# A nanobody against Caulobacter acyl carrier protein

The target was acyl carrier protein from Caulobacter: MPLEVIEGDCARLSPDGLAPDDPVVATVAAFVLQTLQPYAPAGQIVTPTTDITTDLHIDSLSVMNAVLDIEDRFDISVPLNRLAQFRTAEDLAAYIVSRLGKH

The starting nanobody, numbered sequentially rather than by an antibody scheme, was: EVQLVESGGGLVQTGGSLRLSCTASGSISSFRFMGWYRQVPGTQYELVAGITSGGRLIYEDSVKGRFTISRDNAKNTLYLQMNSLKPEDTGMYYCAGVLKETGSTSWGQGTQVTVSS

In silico complex, binder last:
Amino acid sequence: MPLEVIEGDCARLSPDGLAPDDPVVATVAAFVLQTLQPYAPAGQIVTPTTDITTDLHIDSLSVMNAVLDIEDRFDISVPLNRLAQFRTAEDLAAYIVSRLGKH
Amino acid sequence: EVQLVESGGGLVQTGGSLRLSCTASGSISSFRFMGWYRQVPGTQYELVAGITSGGRLIYEDSVKGRFTISRDNAKNTLYLQMNSLKPEDTGMYYCAGVLKETGSTSWGQGTQVTVSS
Repeated sequence: MPLEVIEGDCARLSPDGLAPDDPVVATVAAFVLQTLQPYAPAGQIVTPTTDITTDLHIDSLSVMNAVLDIEDRFDISVPLNRLAQFRTAEDLAAYIVSRLGKH
Repeated sequence: EVQLVESGGGLVQTGGSLRLSCTASGSISSFRFMGWYRQVPGTQYELVAGITSGGRLIYEDSVKGRFTISRDNAKNTLYLQMNSLKPEDTGMYYCAGVLKETGSTSWGQGTQVTVSS
């Protein structure tokens, strides 16, 4: 579990948003942010608190496409009829992480 | 490039039924997702019903129990059976899909559904 040291001292940074110590959570969060990034206004970076419905210029078909990419990447099922329930990128990432533990 | 062409719209009275068809110029198995969207003028498109390549069905809450999406792979056609129609169902209905290989989106030209009181 790597913790980063910044500015040449031994100070550790707490994970921010969807970047906790768990490598699996970090991987999921990164993929979600990367998948949503094309829909952000020019020059704006998608963050865990980015609101999918208000901060991104994304239509219903494009949201469906993004979620299907995530399902394929992690071999899970997302409740596609309830995509509006995932308000932020971190809400979506948290849901994905919860599904990775299911058999 | 796969083209989608809708048909089956029209004028119907409240309580009536319509069946929309969407014929693809190529195999519908090339789509990871296909769906029916509707638009009332001045609004954004709303997903009415969808089906994934694996057969998972999605319905907007307001149409559950009244609308049924289905597909016939042999005819490269997606259907929407619309029963118990209400004036609120009035709108332009579009067939749309996402291609498996490229992630590209494809939209039909739309078919008008008008439900009279």

All structures and outcomes here came from computational predictions of the binding interface, not from measurements.

## The base and flanks of CDR3

The first mutant, G97I in CDR3, scored far above the starting design. The binder's G97 had only grazed the target's L61, and the isoleucine did no more. The new contact appeared elsewhere, as a hydrogen bond from the backbone of the binder's framework residue Y45 to the target's S60. Glycine allows a very flexible backbone, whereas isoleucine restricts it, so the change may have steadied the base of CDR3 and adjusted how the nanobody sat. The G97I mutant became the current lead.

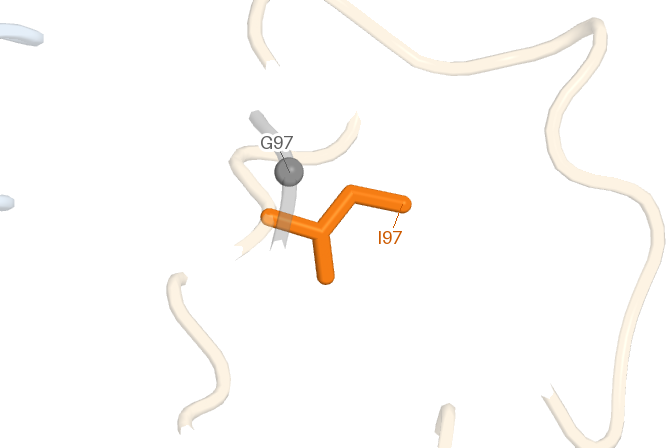
G97I in close-up, with the old side chain gray and the new one orange; target residues are blue in these views, but none is near enough to be drawn here. These views use one predicted model apiece and draw its polar contacts as dashes; the description keeps to bonds found in a majority of the models.

At the next position along, V98T was predicted to impair binding severely. The binder's V98 had packed against the target's L61 and N65, both in a helix, but the mutant could not be placed on the target with confidence. Threonine has nearly the shape of valine, with a hydroxyl in place of a methyl group. That pointed to polarity as the problem, since a hydroxyl pressed against leucine would give up water without an obvious partner in return. V98 stayed.

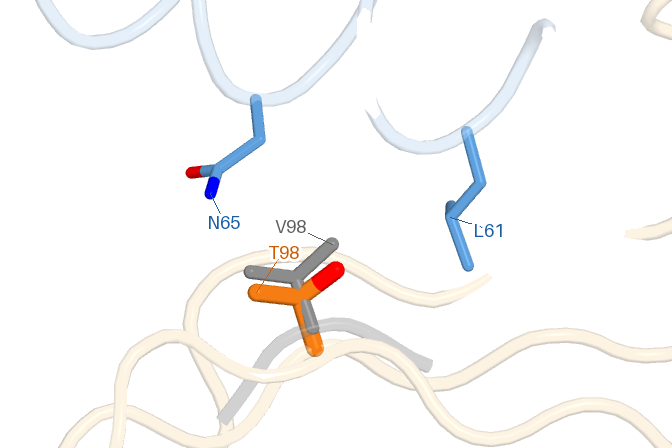
V98T overlaid on the lead's pose, with target residues L61 and N65.

T105K, further along CDR3, scored about level with the current lead. Threonine had packed against the target's L61. Lysine kept that contact and also reached the target's S62, packing against it and forming a hydrogen bond. Elsewhere, the binder's R32 gained a hydrogen bond to the backbone of the target's N65, while the binder's V98 lost its packing on the same residue. The gains and the loss may have offset each other, and the change was not carried forward.

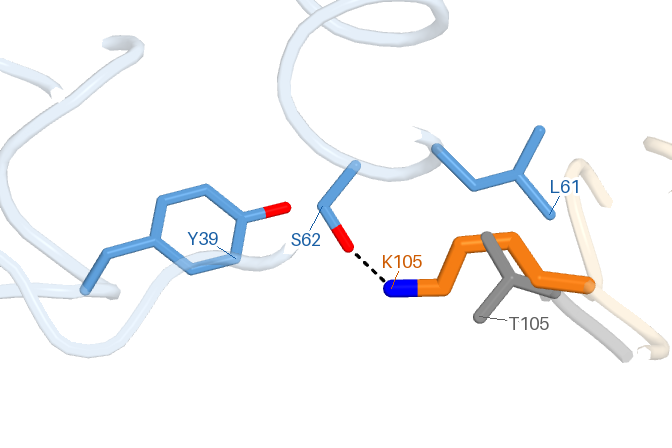
T105K with target residues Y39, L61 and S62.

## CDR2 and CDR1 around the target's L68 and L80

With R56W in CDR2, the design fell far below the current lead. The binder's R56 had formed a salt bridge with the target's helical E71 and packed against L80 in a target loop. The tryptophan mutant had no reliable predicted pose. Tryptophan offers plenty of surface for a leucine, but it is rigid and uncharged, so it probably could not stand in for a flexible side chain that paired with glutamate. The arginine was kept.

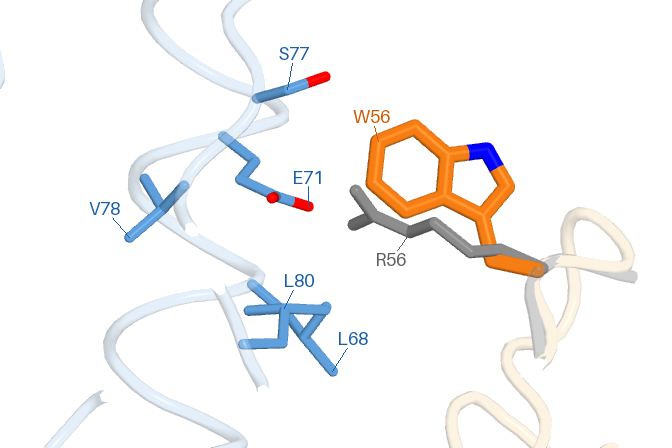
R56W overlaid on the lead's pose, with target residues L68, E71, S77, V78 and L80.

F33Y, in CDR1, was predicted to impair binding sharply. The binder's F33 had rested on a hydrophobic patch made by the target's L61, M64 and L68. Tyrosine adds only a hydroxyl to the tip of the ring, yet the modelled complex became uncertain. A likely reading was that the ring fitted closely, in surroundings with little room or hydrogen-bonding opportunity for an extra polar group. The lead retained F33.

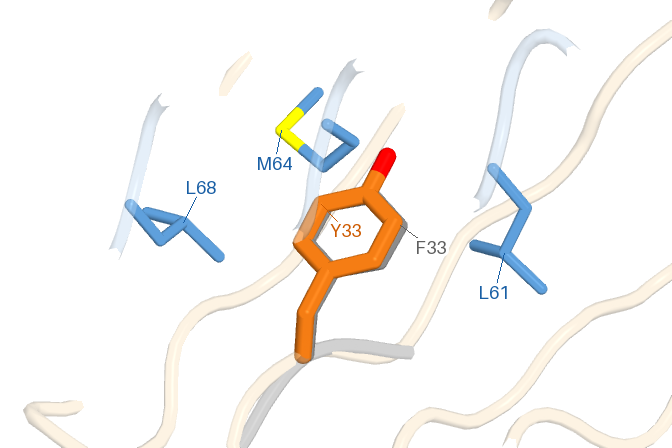
F33Y overlaid on the lead's pose, with target residues L61, M64 and L68.

The CDR2 change T52V was predicted to improve binding. Both threonine and valine made only marginal contact with the target's L68 and L80, though the binder's R32 gained a hydrogen bond to the backbone of the target's N65. Replacing a hydroxyl with a methyl group may have suited the neighbouring leucines, reversing the chemistry tried in V98T. The new hydrogen bond was not a sufficient explanation, because it had also appeared with T105K without a net benefit. The current lead now carried G97I/T52V.

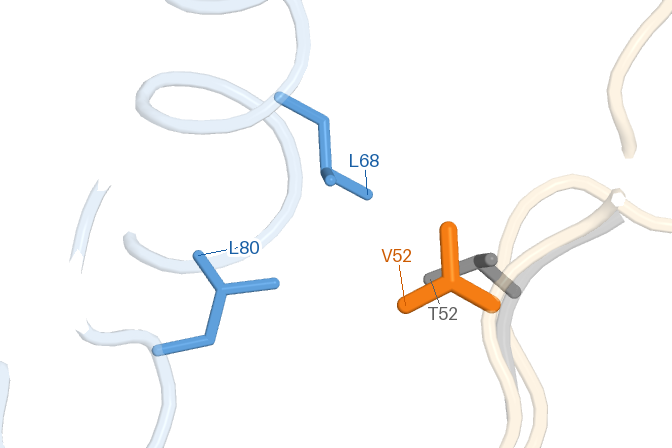
T52V with target residues L68 and L80.

R56S scored far below this lead. The binder's R56 still formed its salt bridge with the target's E71, and with serine there the prediction did not settle on a trustworthy complex. Serine is small and polar, so crowding by a large ring could not account for this result. What serine and tryptophan both lacked was a positive charge on a long, flexible arm. The change was dropped.

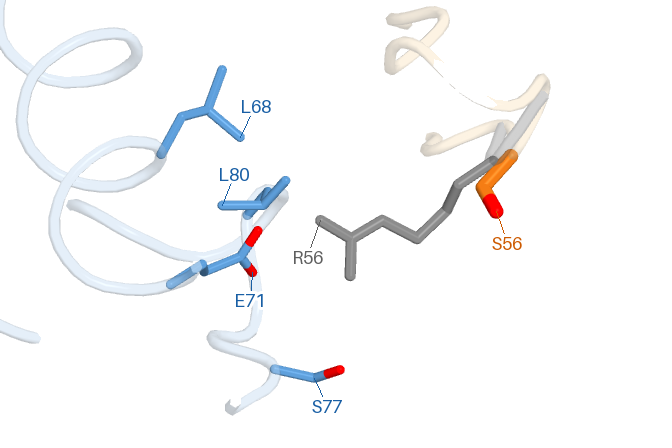
R56S overlaid on the lead's pose, with target residues L68, E71, S77 and L80.

Y59S, also in CDR2, left predicted binding essentially unchanged. The binder's Y59 had made a hydrogen bond to N81, in a target loop, through its backbone, and serine made the same bond. A main-chain contact can survive a large change of side chain as long as the backbone stays put, which probably explained why the ring was dispensable. With nothing gained, the lead kept Y59.

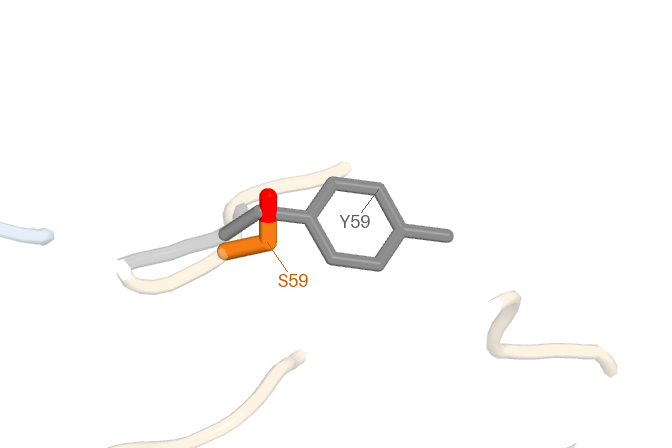
Y59S, with no target residue near enough to be drawn.

## CDR1 against the target's helical surface

R32V was predicted to impair binding greatly. In the current lead, the binder's R32 formed salt bridges with the target's D69 and D72 and packed against L68 and D69. It also made hydrogen bonds to the target's N65 and to the backbone of N65 and L68. The valine mutant yielded no dependable pose. Arginine can lay its aliphatic stem along a helix while its charged tip donates hydrogen bonds in several directions, and a short hydrocarbon side chain presumably left that acidic surface without a partner. R32 remained.

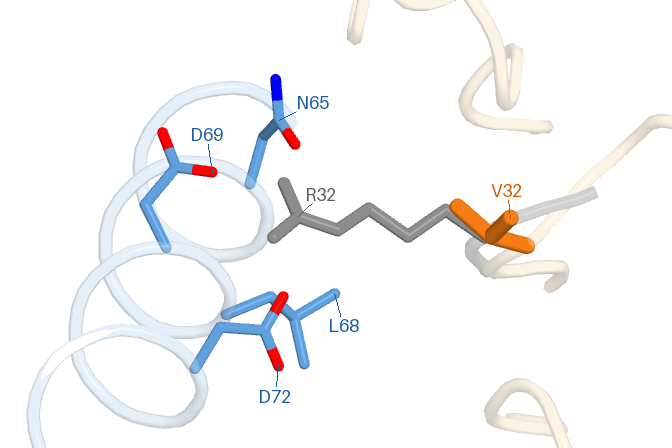
R32V overlaid on the lead's pose, with target residues N65, L68, D69 and D72.

R32H likewise scored far below the current lead and was set aside. How this mutant would sit on the target was unresolved. Histidine can donate hydrogen bonds, but it is shorter than arginine and mostly uncharged at neutral pH. Polarity alone thus seemed insufficient to replace the salt bridges to the target's D69 and D72.

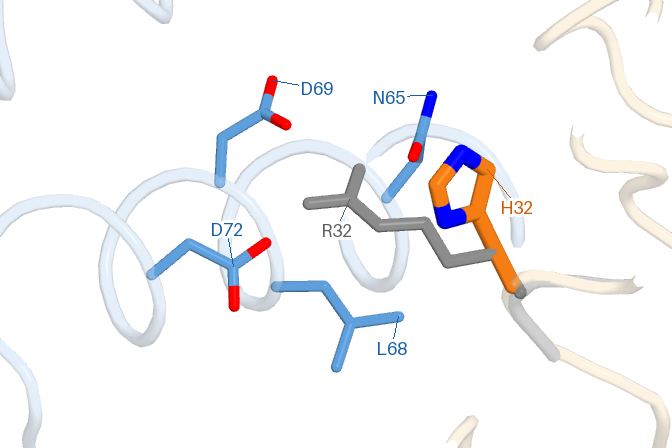
R32H overlaid on the lead's pose, with target residues N65, L68, D69 and D72.

A large loss of predicted binding came with F33S. In this lead the binder's F33 packed against the target's L61 and M64, and without it no convincing arrangement emerged. Serine removes the ring and introduces a hydroxyl, which would probably leave those nonpolar side chains poorly covered. It was not adopted.

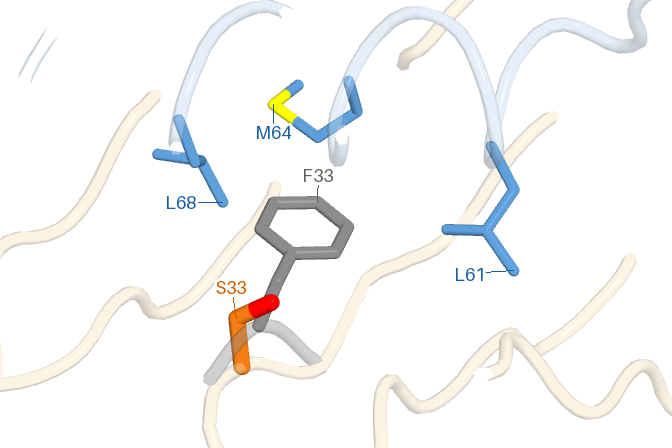
F33S overlaid on the lead's pose, with target residues L61, M64 and L68.

The F33V mutant also scored far below the current lead, which stayed as it was. Its position on the target was again uncertain. Valine is hydrophobic, so an unwanted hydroxyl could not be the whole story at this site. Short and branched near the backbone, it probably could not span the target's L61 and M64 as the ring had.

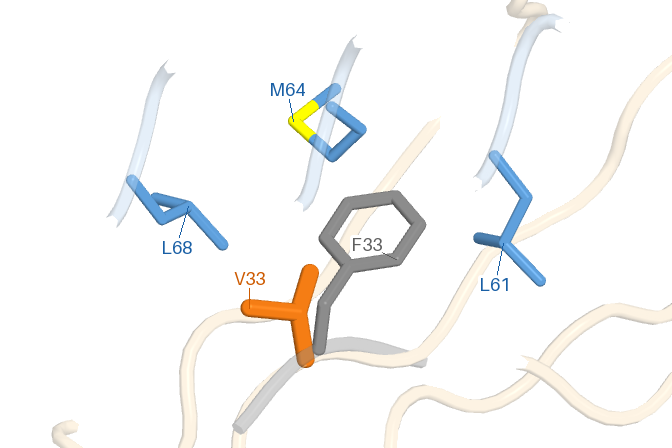
F33V overlaid on the lead's pose, with target residues L61, M64 and L68.

F33M was predicted to impair binding heavily as well. Methionine comes much closer to phenylalanine in size and is often a tolerable substitute, but it gave no credible complex and was discarded. Its chain is flexible and lacks a flat face. The result suggested that packing against the target's L61 and M64 depended on the ring's shape and rigidity as well as its hydrophobicity.

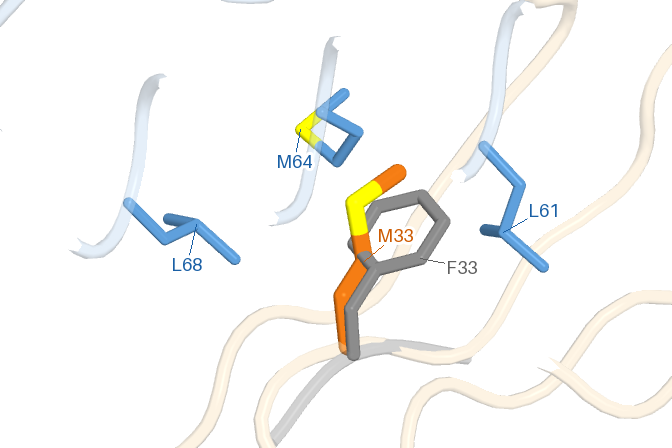
F33M overlaid on the lead's pose, with target residues L61, M64 and L68.

## The CDRs around the target's D69, E71 and M64

G103K, in CDR3, scored above the current lead. The binder's G103 had made a hydrogen bond to the target's N65 through its backbone. Lysine preserved that bond and added a salt bridge to the target's D69, which was also a partner of the binder's R32. The benefit plausibly came from bringing more positive charge to an acidic patch without giving up an existing contact. This mutant, G97I/T52V/G103K, became the current lead.

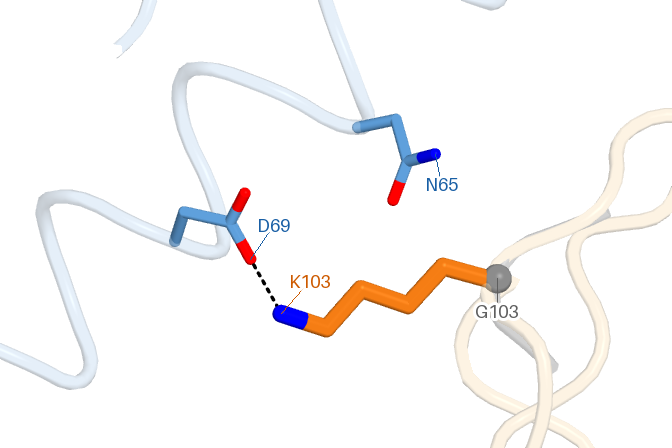
G103K with target residues N65 and D69.

Back in CDR2, R56L was predicted to impair binding markedly. In the new lead, the binder's R56 paired with the target's E71, made a hydrogen bond to S77 and packed against L80. With leucine, the binding geometry was left in doubt. Leucine might imitate the nonpolar stem of arginine beside the target's L80, but it can supply neither the salt bridge nor the hydrogen bond, so packing alone appeared inadequate. R56 was retained.

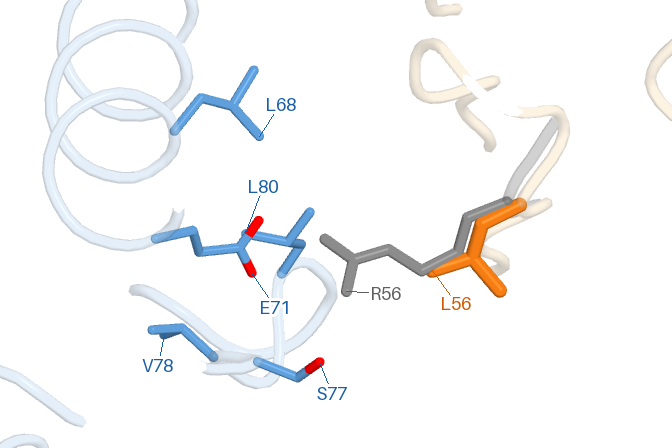
R56L overlaid on the lead's pose, with target residues L68, E71, S77, V78 and L80.

R56E landed far below the current lead, too, and was not kept. No well-supported pose was found. In the lead's arrangement, glutamate would put a negative charge near the target's E71, turning attraction into repulsion. Since the uncharged replacements had also scored far lower, the loss of arginine was probably enough to explain the result even without that repulsion.

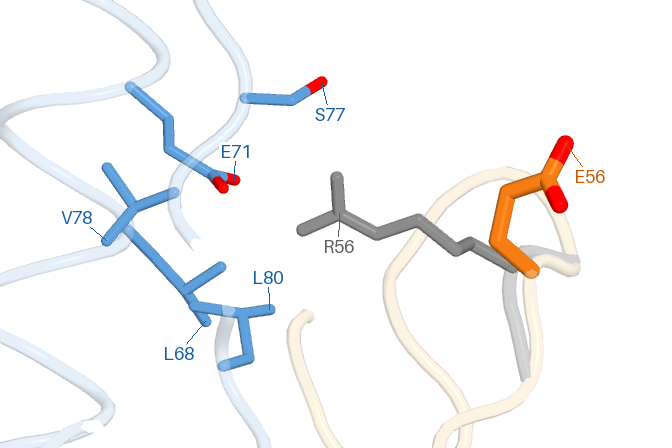
R56E overlaid on the lead's pose, with target residues L68, E71, S77, V78 and L80.

For F33A in CDR1, predicted binding was severely impaired, and the lead was unchanged. The mutant could not be reliably positioned on the target. Alanine adds neither bulk nor polarity, so this was the cleanest indication that the ring itself contributed, most likely by filling the space against the target's L61 and M64.

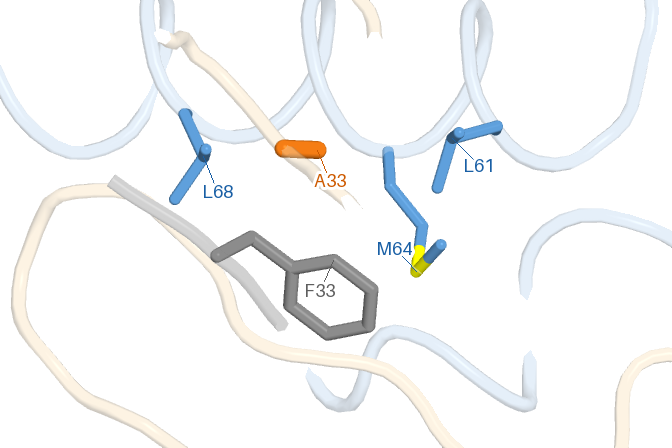
F33A with target residues L61, M64 and L68.

R32I scored far below the current lead and was not taken forward. Its modelled complex was too uncertain for contacts to be read. Isoleucine offers more nonpolar surface than valine for the target's L68, but it cannot reproduce the side-chain hydrogen bonds around N65 or the salt bridges to D69 and D72. The binder's K103, though paired with the target's D69 in the lead, apparently could not make up for the missing arginine.

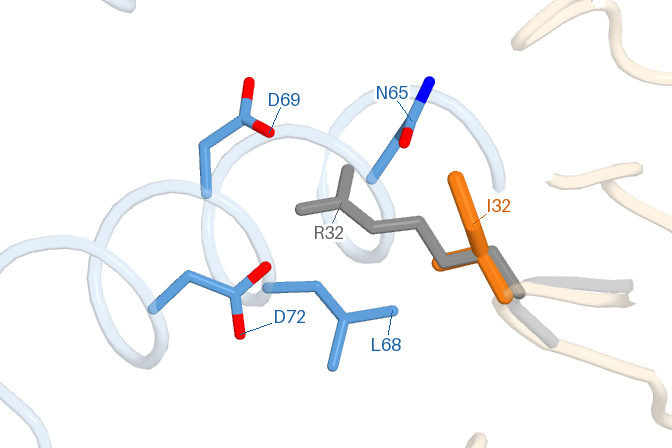
R32I overlaid on the lead's pose, with target residues N65, L68, D69 and D72.

## The whole interface

The best design was G97I/T52V/G103K, which scored far above the start and had a confidently predicted interface. Its sequence was: EVQLVESGGGLVQTGGSLRLSCTASGSISSFRFMGWYRQVPGTQYELVAGIVSGGRLIYEDSVKGRFTISRDNAKNTLYLQMNSLKPEDTGMYYCAIVLKETKSTSWGQGTQVTVSS

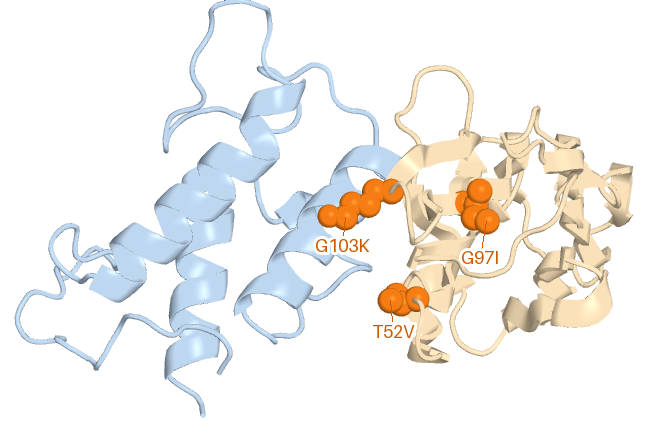
The final complex, with the target pale blue, the binder pale orange and the side chains that differ from the start as orange spheres.

The predictions favored a binder that covered the target's hydrophobic patch at L61 and M64 with well-fitted nonpolar side chains. That meant phenylalanine at binder position 33, where smaller, more flexible or hydroxyl-bearing replacements all scored far lower, and valine over threonine at 98. Nonpolar, branched residues were also preferred at 52 and 97, although they had little direct contact with the target.

The target's acidic residues called for long, positively charged side chains: the binder's R32 facing D69 and D72, R56 facing E71, and K103 facing D69. No tested substitute for either arginine was tolerated in the models. Positions 59 and 105 each accepted the one alternative tried, with no clear benefit.

The framework also took part in the modelled interface, with the binder's Y37 and W107 against the target's L61, Y45 bonded through its backbone to the target's S60, and D61 paired with the target's R82. The binder's K64 lay near that same R82, a possible repulsion, but none of these positions was varied.

Overall, the predictions favored keeping R32, F33, R56 and V98 and making changes around them, while avoiding hydroxyls on the hydrophobic patch and neutral or acidic side chains in place of the arginines.